Client: A tryptophan on one strand stands out in the site this antibody Fv covers on KhpA, a bacterial RNA-binding protein.

Target: MKDFIDFLVKKIVKNPDAVSIDETSEGTNFMFLISVDPTDMGLLIGKEGRTINSIRTLAKARAVKENIWVDVNVKETQV

Starting design: VH: QVQLVESGGGVVQPGRSLRLSCAASGFTFSDYVMHWVRQAPGKGLEWVAVIMNDGSNKYYTDSVKGRFTISRDNSKNTLYLQMNTLRAEDTAVYYCARHIYILLLELGSIVDVWGKGTTVTVSS VL: DIQMTQSPSSLSASVGDRVTITCRASQSRGKDLNWYQQKPGKAPKLLIYAASTLQSGVPSRFSGSGSGTDFTLTISSLQPEDFATYYCQQDWLGRLTFGGGTKVEIK

Modelled complex:
Amino acid sequence: MKDFIDFLVKKIVKNPDAVSIDETSEGTNFMFLISVDPTDMGLLIGKEGRTINSIRTLAKARAVKENIWVDVNVKETQV
Amino acid sequence: QVQLVESGGGVVQPGRSLRLSCAASGFTFSDYVMHWVRQAPGKGLEWVAVIMNDGSNKYYTDSVKGRFTISRDNSKNTLYLQMNTLRAEDTAVYYCARHIYILLLELGSIVDVWGKGTTVTVSS
Amino acid sequence: DIQMTQSPSSLSASVGDRVTITCRASQSRGKDLNWYQQKPGKAPKLLIYAASTLQSGVPSRFSGSGSGTDFTLTISSLQPEDFATYYCQQDWLGRLTFGGGTKVEIK
Repeated sequence: MKDFIDFLVKKIVKNPDAVSIDETSEGTNFMFLISVDPTDMGLLIGKEGRTINSIRTLAKARAVKENIWVDVNVKETQV
Repeated sequence: QVQLVESGGGVVQPGRSLRLSCAASGFTFSDYVMHWVRQAPGKGLEWVAVIMNDGSNKYYTDSVKGRFTISRDNSKNTLYLQMNTLRAEDTAVYYCARHIYILLLELGSIVDVWGKGTTVTVSS
Repeated sequence: DIQMTQSPSSLSASVGDRVTITCRASQSRGKDLNWYQQKPGKAPKLLIYAASTLQSGVPSRFSGSGSGTDFTLTISSLQPEDFATYYCQQDWLGRLTFGGGTKVEIK
């Protein structure tokens, strides 16, 4: 899953080397936090959140096949 | 045509058990994520539990963990909720709900079909 | 965990009024937000999905807007059959989260 999300994000952004995917898990629940260069945030989110929502949808489709629950989110600039 | 019908509600004393059933018809039951959602009298909607398409993966709200078990029998098109060690705060109308978990054309998901509910009253 | 803050918790309005209900999610979910109508003694009914798409058979006086964390349900001209409780809803890790509800009452 992590490598799949990483692949999708790197195809979207201008700075693929700044992409990182942080994975946290609890049982069969997997949470992925996407970090990108701040200048790529608009590309990652997309108009009305359509791009990030597409990534979530594809991750959910794969999660059903892997019998896991997933969440995909974007790291905000604040800690 | 698409229909969910809950049954098995009733009046029980605290500490007792009930098993709820939800009969599905008019669709391919095994293609859908299924939920139980409850509503206490005069209160809002509270999600209770979810079960994945093949029954292999389940999740529960914290207040029912260890007491309630969601299950499904895809050969009988039936969803179940086993409720053990019932408490007064479990008093509610229990709804069975169908989840289109992957809504590709709209890039989202919806809970589109609800049963009429079955009432569980836990009182001494 | 997703927290859904819905406001107001109740409102009184007259037939013909424009009604606005808001929902705020604790995390950005893009357009993945749904609105439900529930009348007393009835199951919830889906009105709007994907923030702004009307469910089949829902009157055009209902509209939804927003993305990310802030979402709005609008009834452009309130009708007698619209007096009900409205809920926003999102899913996270297979679990559903509902707003606290907004009861729309006759003034």

Consultant: That is target W69, numbering each chain sequentially. The structures are model-generated and the binding effects predicted from them, not measured.

Client: Heavy-chain D54 grazes target N67, and light-chain S28 hydrogen-bonds to target R56 through backbone. Do D54→P and S28→G leave affinity intact?

Consultant: No, predicted affinity drops sharply. No reliable pose emerges; both changes may disturb loop shape.

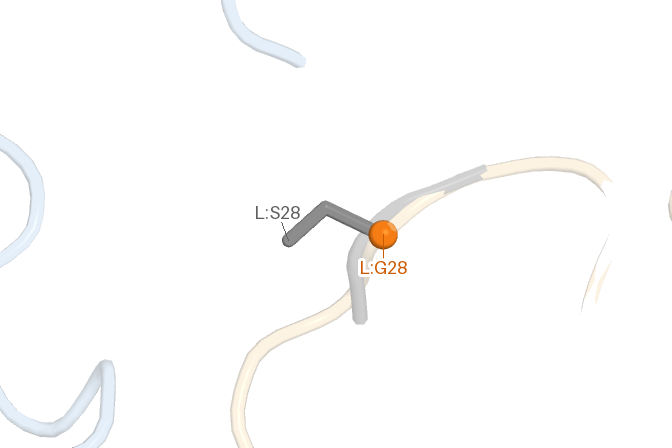
Light-chain S28→G on the earlier pose, with no target residue near enough to draw; close-ups show old side chains gray, new ones orange and target residues blue. The close-ups each come from a single predicted structure, whose polar contacts are dashed; the description keeps to bonds found in a majority of the models.

Client: Light-chain L93 lies against target N29, M31 and W69 through D71, while G94 brushes W69. Are L93→Y and G94→L expected to enhance or reduce affinity?

Consultant: Expected to reduce it greatly. The pose is uncertain, but two larger side chains may crowd the target's strands.

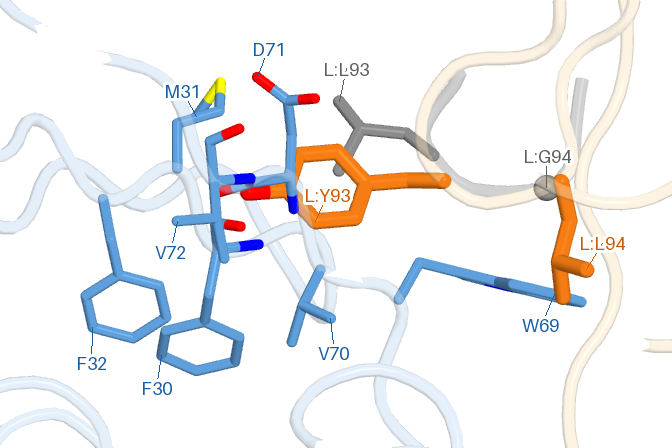
Light-chain L93→Y and G94→L on the earlier pose, near target M31, W69 and D71.

Client: Heavy-chain Y101 contacts target K60, V64 and W69. Does Y101→H, with light-chain S28→T at the R56 contact, leave binding intact?

Consultant: No, predicted binding suffers, and the pose is unsettled. Histidine offers less nonpolar surface, though either change could be responsible.

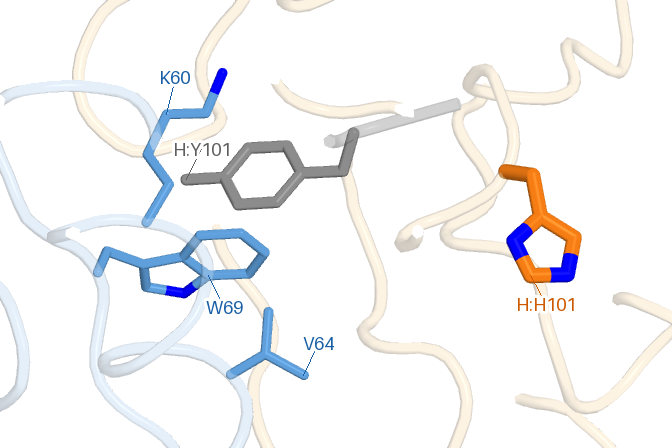
Heavy-chain Y101→H on the earlier pose, with target K60, V64 and W69.

Client: Heavy-chain V50 rests against target W69. Classify V50→D as enhancing, reducing or neutral.

Consultant: Strongly affinity-reducing, by prediction. No dependable pose results; burying a charge against tryptophan is probably costly.

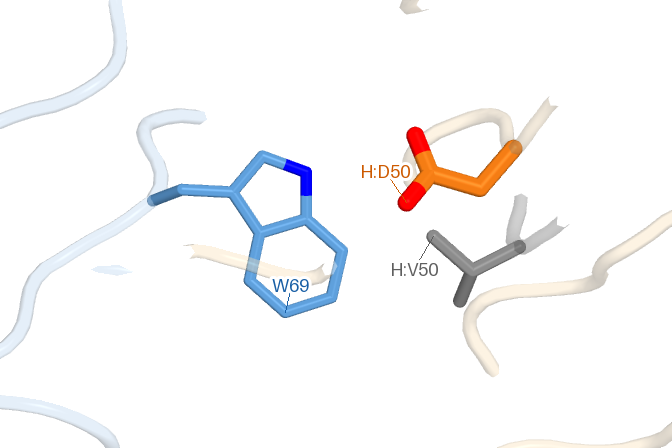
Heavy-chain V50→D beside target W69.

Client: Heavy-chain M52 touches target N67 and W69, and Y59 touches target N29. What do M52→Q and Y59→V do?

Consultant: They greatly strengthen predicted binding, and this mutant becomes the working design. Q52 keeps methionine's contacts and hydrogen-bonds to the target's I68 backbone, while V59 meets W69. Either could help. Heavy-chain V33 also gains target V64, while Y101 trades W69 and its K60 hydrogen bond for A61.

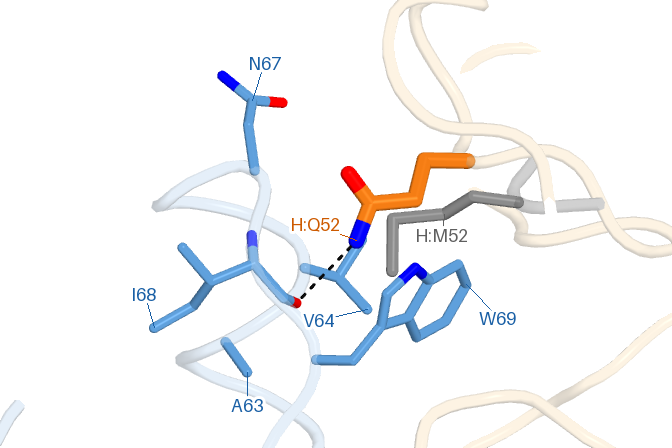
Heavy-chain M52→Q with target N67, I68 and W69.

Client: Heavy-chain Y101 now covers target K60, A61 and V64. Does Y101→P preserve affinity?

Consultant: No, computed affinity falls steeply, with no trustworthy pose. Proline probably cannot cover that helix face and may distort the loop.

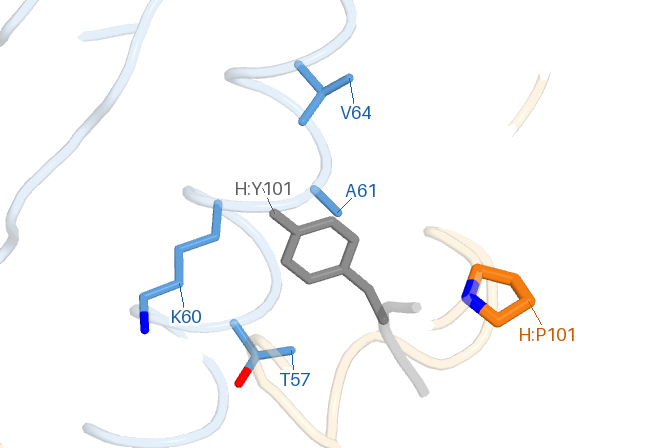
Heavy-chain Y101→P on the earlier pose, with target K60, A61 and V64.

Client: Heavy-chain N53 skims target V64. Heavy-chain L107 contacts target S54, T57 and L58, its backbone hydrogen-bonding to target N53. Should N53→L with L107→M enhance or reduce affinity?

Consultant: It is expected to enhance it, and both carry forward. L53 settles against V64, plausibly a better nonpolar match, and M107 retains leucine's contacts. Their separate contributions are unknown.

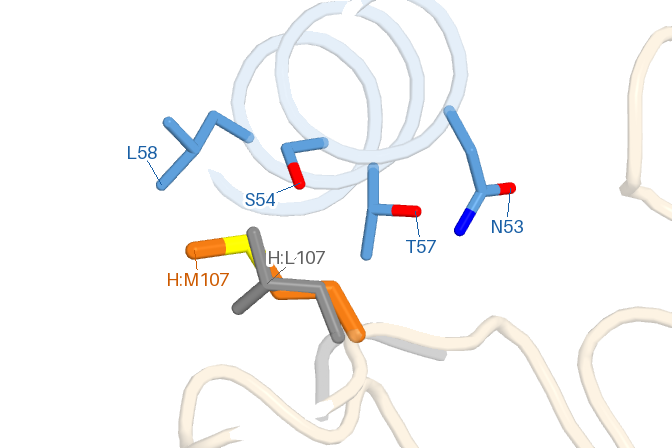
Heavy-chain L107→M with target N53, S54, T57 and L58.

Client: Besides heavy-chain L53 at target V64, light-chain D32 touches target R56 and forms a salt bridge with K60. Do L53→F and D32→L leave binding intact?

Consultant: No, modelled binding is badly impaired. The pose is unresolved, but leucine cannot pair with lysine's charge, and phenylalanine may be too large.

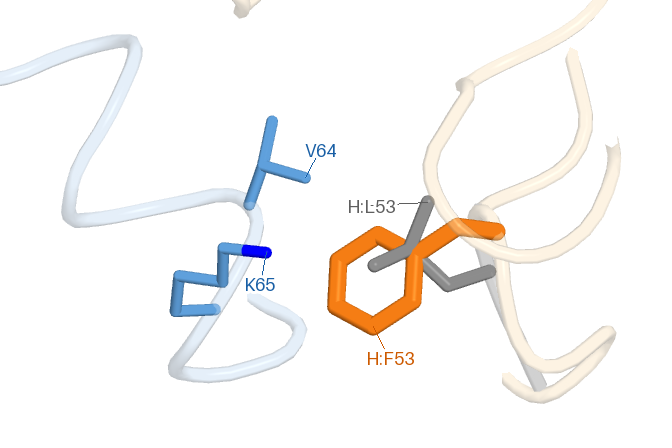
Heavy-chain L53→F on the earlier pose, with target V64 and K65.

Client: Light-chain D91 also pairs with target K60, and L93 spans the target's strands. How would you classify D91→Q with L93→I?

Consultant: Predicted to be strongly reducing, without a credible pose. Glutamine gives up the charge, and isoleucine's branching may fit poorly.

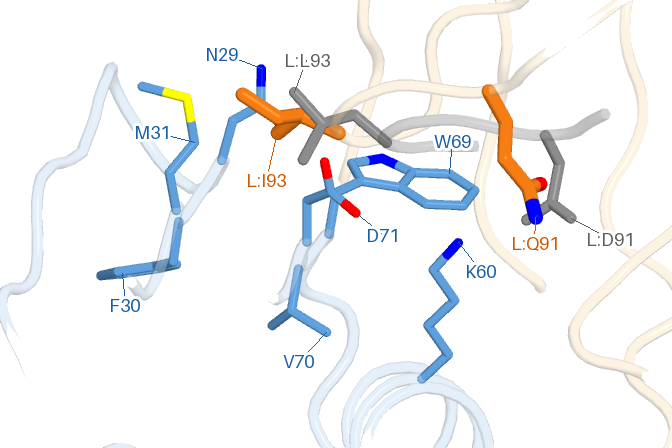
Light-chain D91→Q and L93→I with target M31, K60, W69 and D71.

Client: Heavy-chain N57 hydrogen-bonds to target T28, W69 and the N67 backbone; light-chain G30 hardly reaches target R56. What do N57→R and G30→P do?

Consultant: They weaken predicted binding. P30 gains target I45, V74 and a backbone hydrogen bond with R56, but R57 keeps only the N67 hydrogen bond. Light-chain D32 switches from K60 to R56, and W92 loses its bond to target D71. Those losses may outweigh the gains.

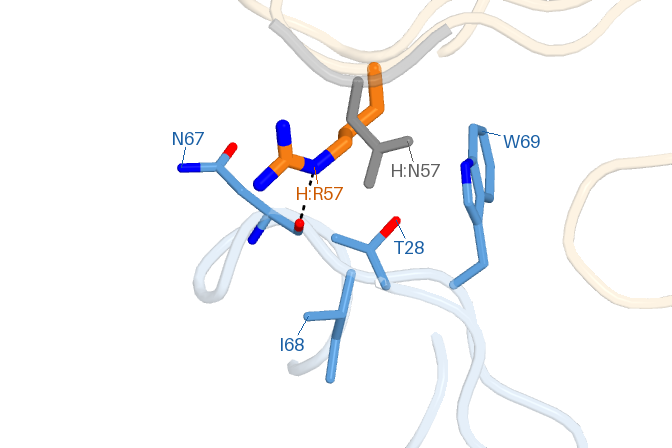
Heavy-chain N57→R with target T28, N67 and W69.

Client: Heavy-chain V111 has no steady target contact. Does affinity survive V111→T with light-chain L93→W on the target's strands?

Consultant: No, predicted affinity plunges. T111 stays clear of the target. W93 keeps leucine's contacts and bonds to the target's F30 backbone, while light-chain W92 loses its D71 hydrogen bond. Contacts alone hardly explain so large a drop.

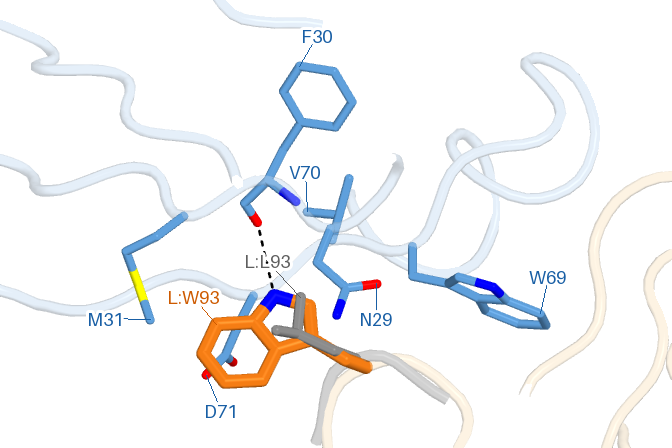
Light-chain L93→W with target F30, M31, W69 and D71.

Client: Take heavy-chain V50→F, at target W69, and light-chain D91→T, at the K60 salt bridge. Enhancing or reducing?

Consultant: Expected to be heavily reducing. No convincing pose appears; phenylalanine may crowd W69, and threonine lacks the charge.

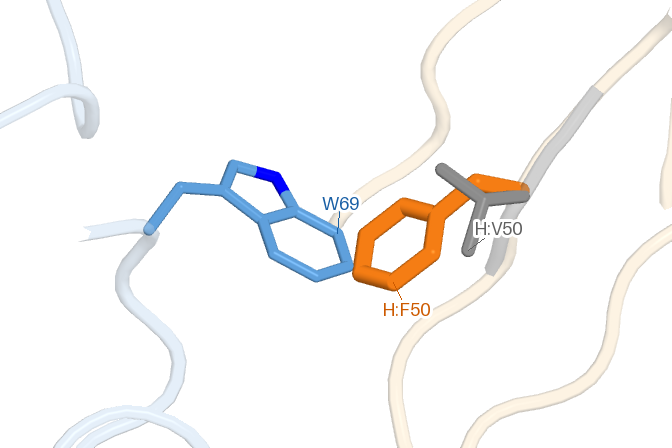
Heavy-chain V50→F on the earlier pose, beside target W69.

Client: Heavy-chain E106 pairs with target R50, as light-chain D91 does with K60. Do E106→T and D91→Y leave binding intact?

Consultant: No, computed binding is much weaker. T106 loses steady contact and Y91 merely leans on K60. Removing both salt bridges is the likely cost.

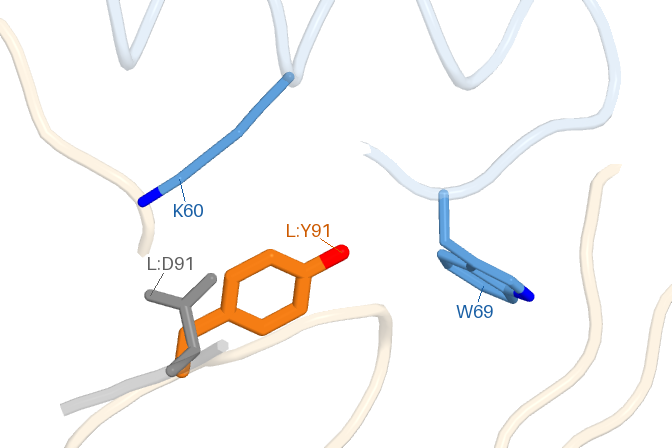
Light-chain D91→Y with target K60 and W69.

Client: Heavy-chain Y101 covers target K60, A61 and V64, and light-chain R95 just brushes target N29. Classify Y101→I with R95→N.

Consultant: Sharply reducing, in the predictions. I101 misses V64, N95 makes no lasting contact, and light-chain W92 loses its D71 hydrogen bond. Tyrosine's reach may matter, as its other replacements also suggest.

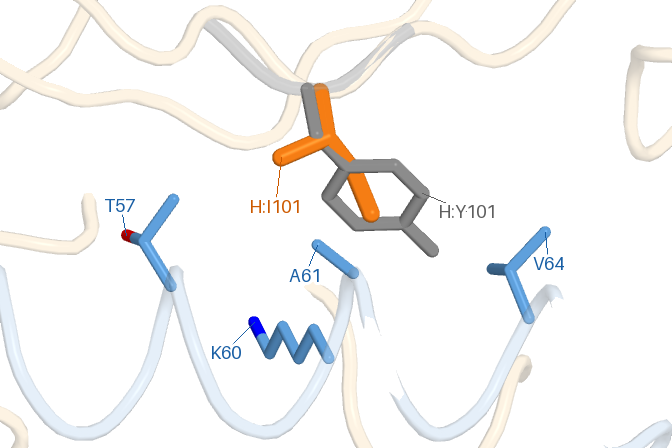
Heavy-chain Y101→I with target K60, A61 and V64.

Client: Light-chain G30 still only grazes target R56. What does G30→I do?

Consultant: It strengthens predicted binding and joins the working design. I30 nestles against target I45 and I52, its backbone hydrogen-bonding with R56. It probably fills a nonpolar patch glycine leaves empty. Proline also reaches I45, but misses I52 and comes with another change.

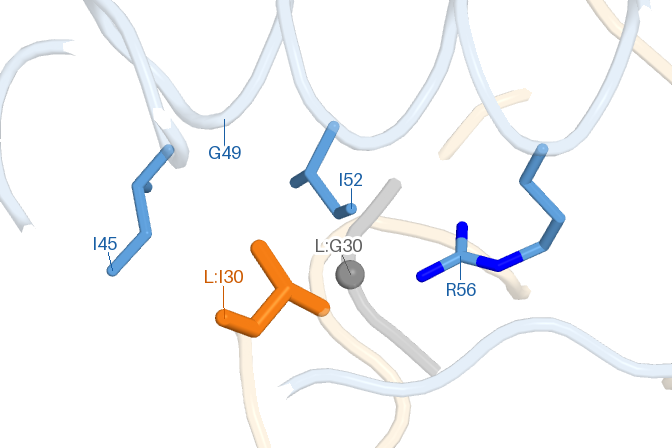
Light-chain G30→I with target I45, I52 and R56.

Client: Heavy-chain M107 lies along target S54, T57 and L58, its backbone bonded to target N53. Does M107→H leave affinity intact?

Consultant: No, predicted affinity drops. H107 loses steady contact, and heavy-chain E106 loses its R50 salt bridge. This spot seems to suit a flexible nonpolar side chain like leucine or methionine.

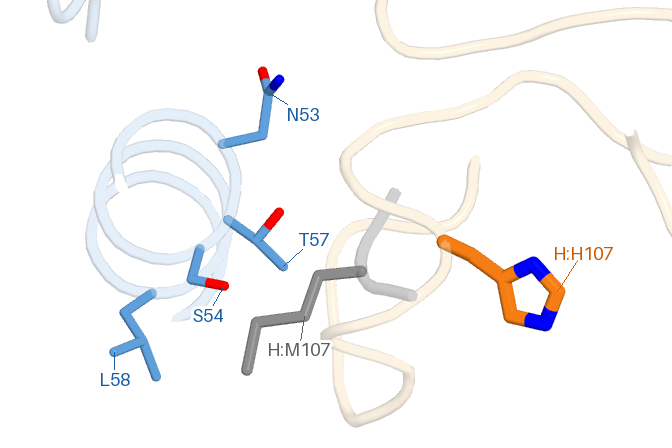
Heavy-chain M107→H with target N53, S54, T57 and L58.

Client: Which design comes out best?

Consultant: The one with heavy-chain M52→Q, N53→L, Y59→V and L107→M plus light-chain G30→I, predicted to bind far better than the start.

Final design: VH: QVQLVESGGGVVQPGRSLRLSCAASGFTFSDYVMHWVRQAPGKGLEWVAVIQLDGSNKVYTDSVKGRFTISRDNSKNTLYLQMNTLRAEDTAVYYCARHIYILLLEMGSIVDVWGKGTTVTVSS VL: DIQMTQSPSSLSASVGDRVTITCRASQSRIKDLNWYQQKPGKAPKLLIYAASTLQSGVPSRFSGSGSGTDFTLTISSLQPEDFATYYCQQDWLGRLTFGGGTKVEIK

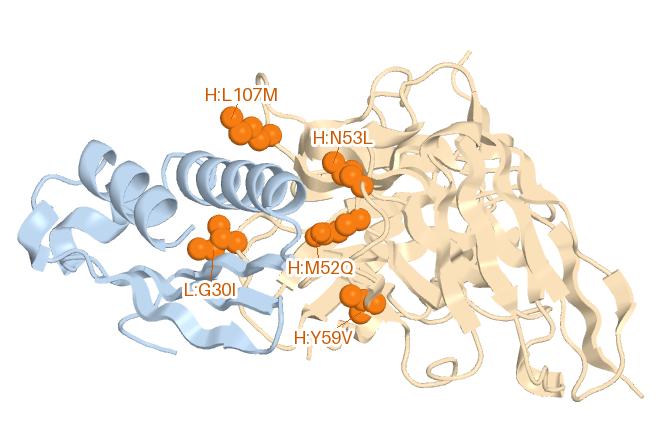
The final complex, with target pale blue, binder pale orange and changed side chains as orange spheres.

Client: What does this target want from a binder?

Consultant: The predictions favor surrounding target W69 with compact valines at heavy-chain 33, 50 and 59, while heavy-chain Q52 and N57 hydrogen-bond to the neighboring backbone. Light-chain L93 covers the strands, and W92 bonds to target D71.

On the helices, they favor nonpolar side chains: light-chain I30 against target I45 and I52, heavy-chain L53 and Y101 against V64, and heavy-chain M107 along T57 and L58. Acids suit the target's basic residues, with light-chain D32 and D91 at K60 and heavy-chain E106 at R50.

They disfavor charge at heavy-chain 50, proline at 101 and histidine at 107. Removing those acids, enlarging heavy-chain V50 or replacing light-chain L93 also looks unfavorable, though that evidence comes only from paired changes.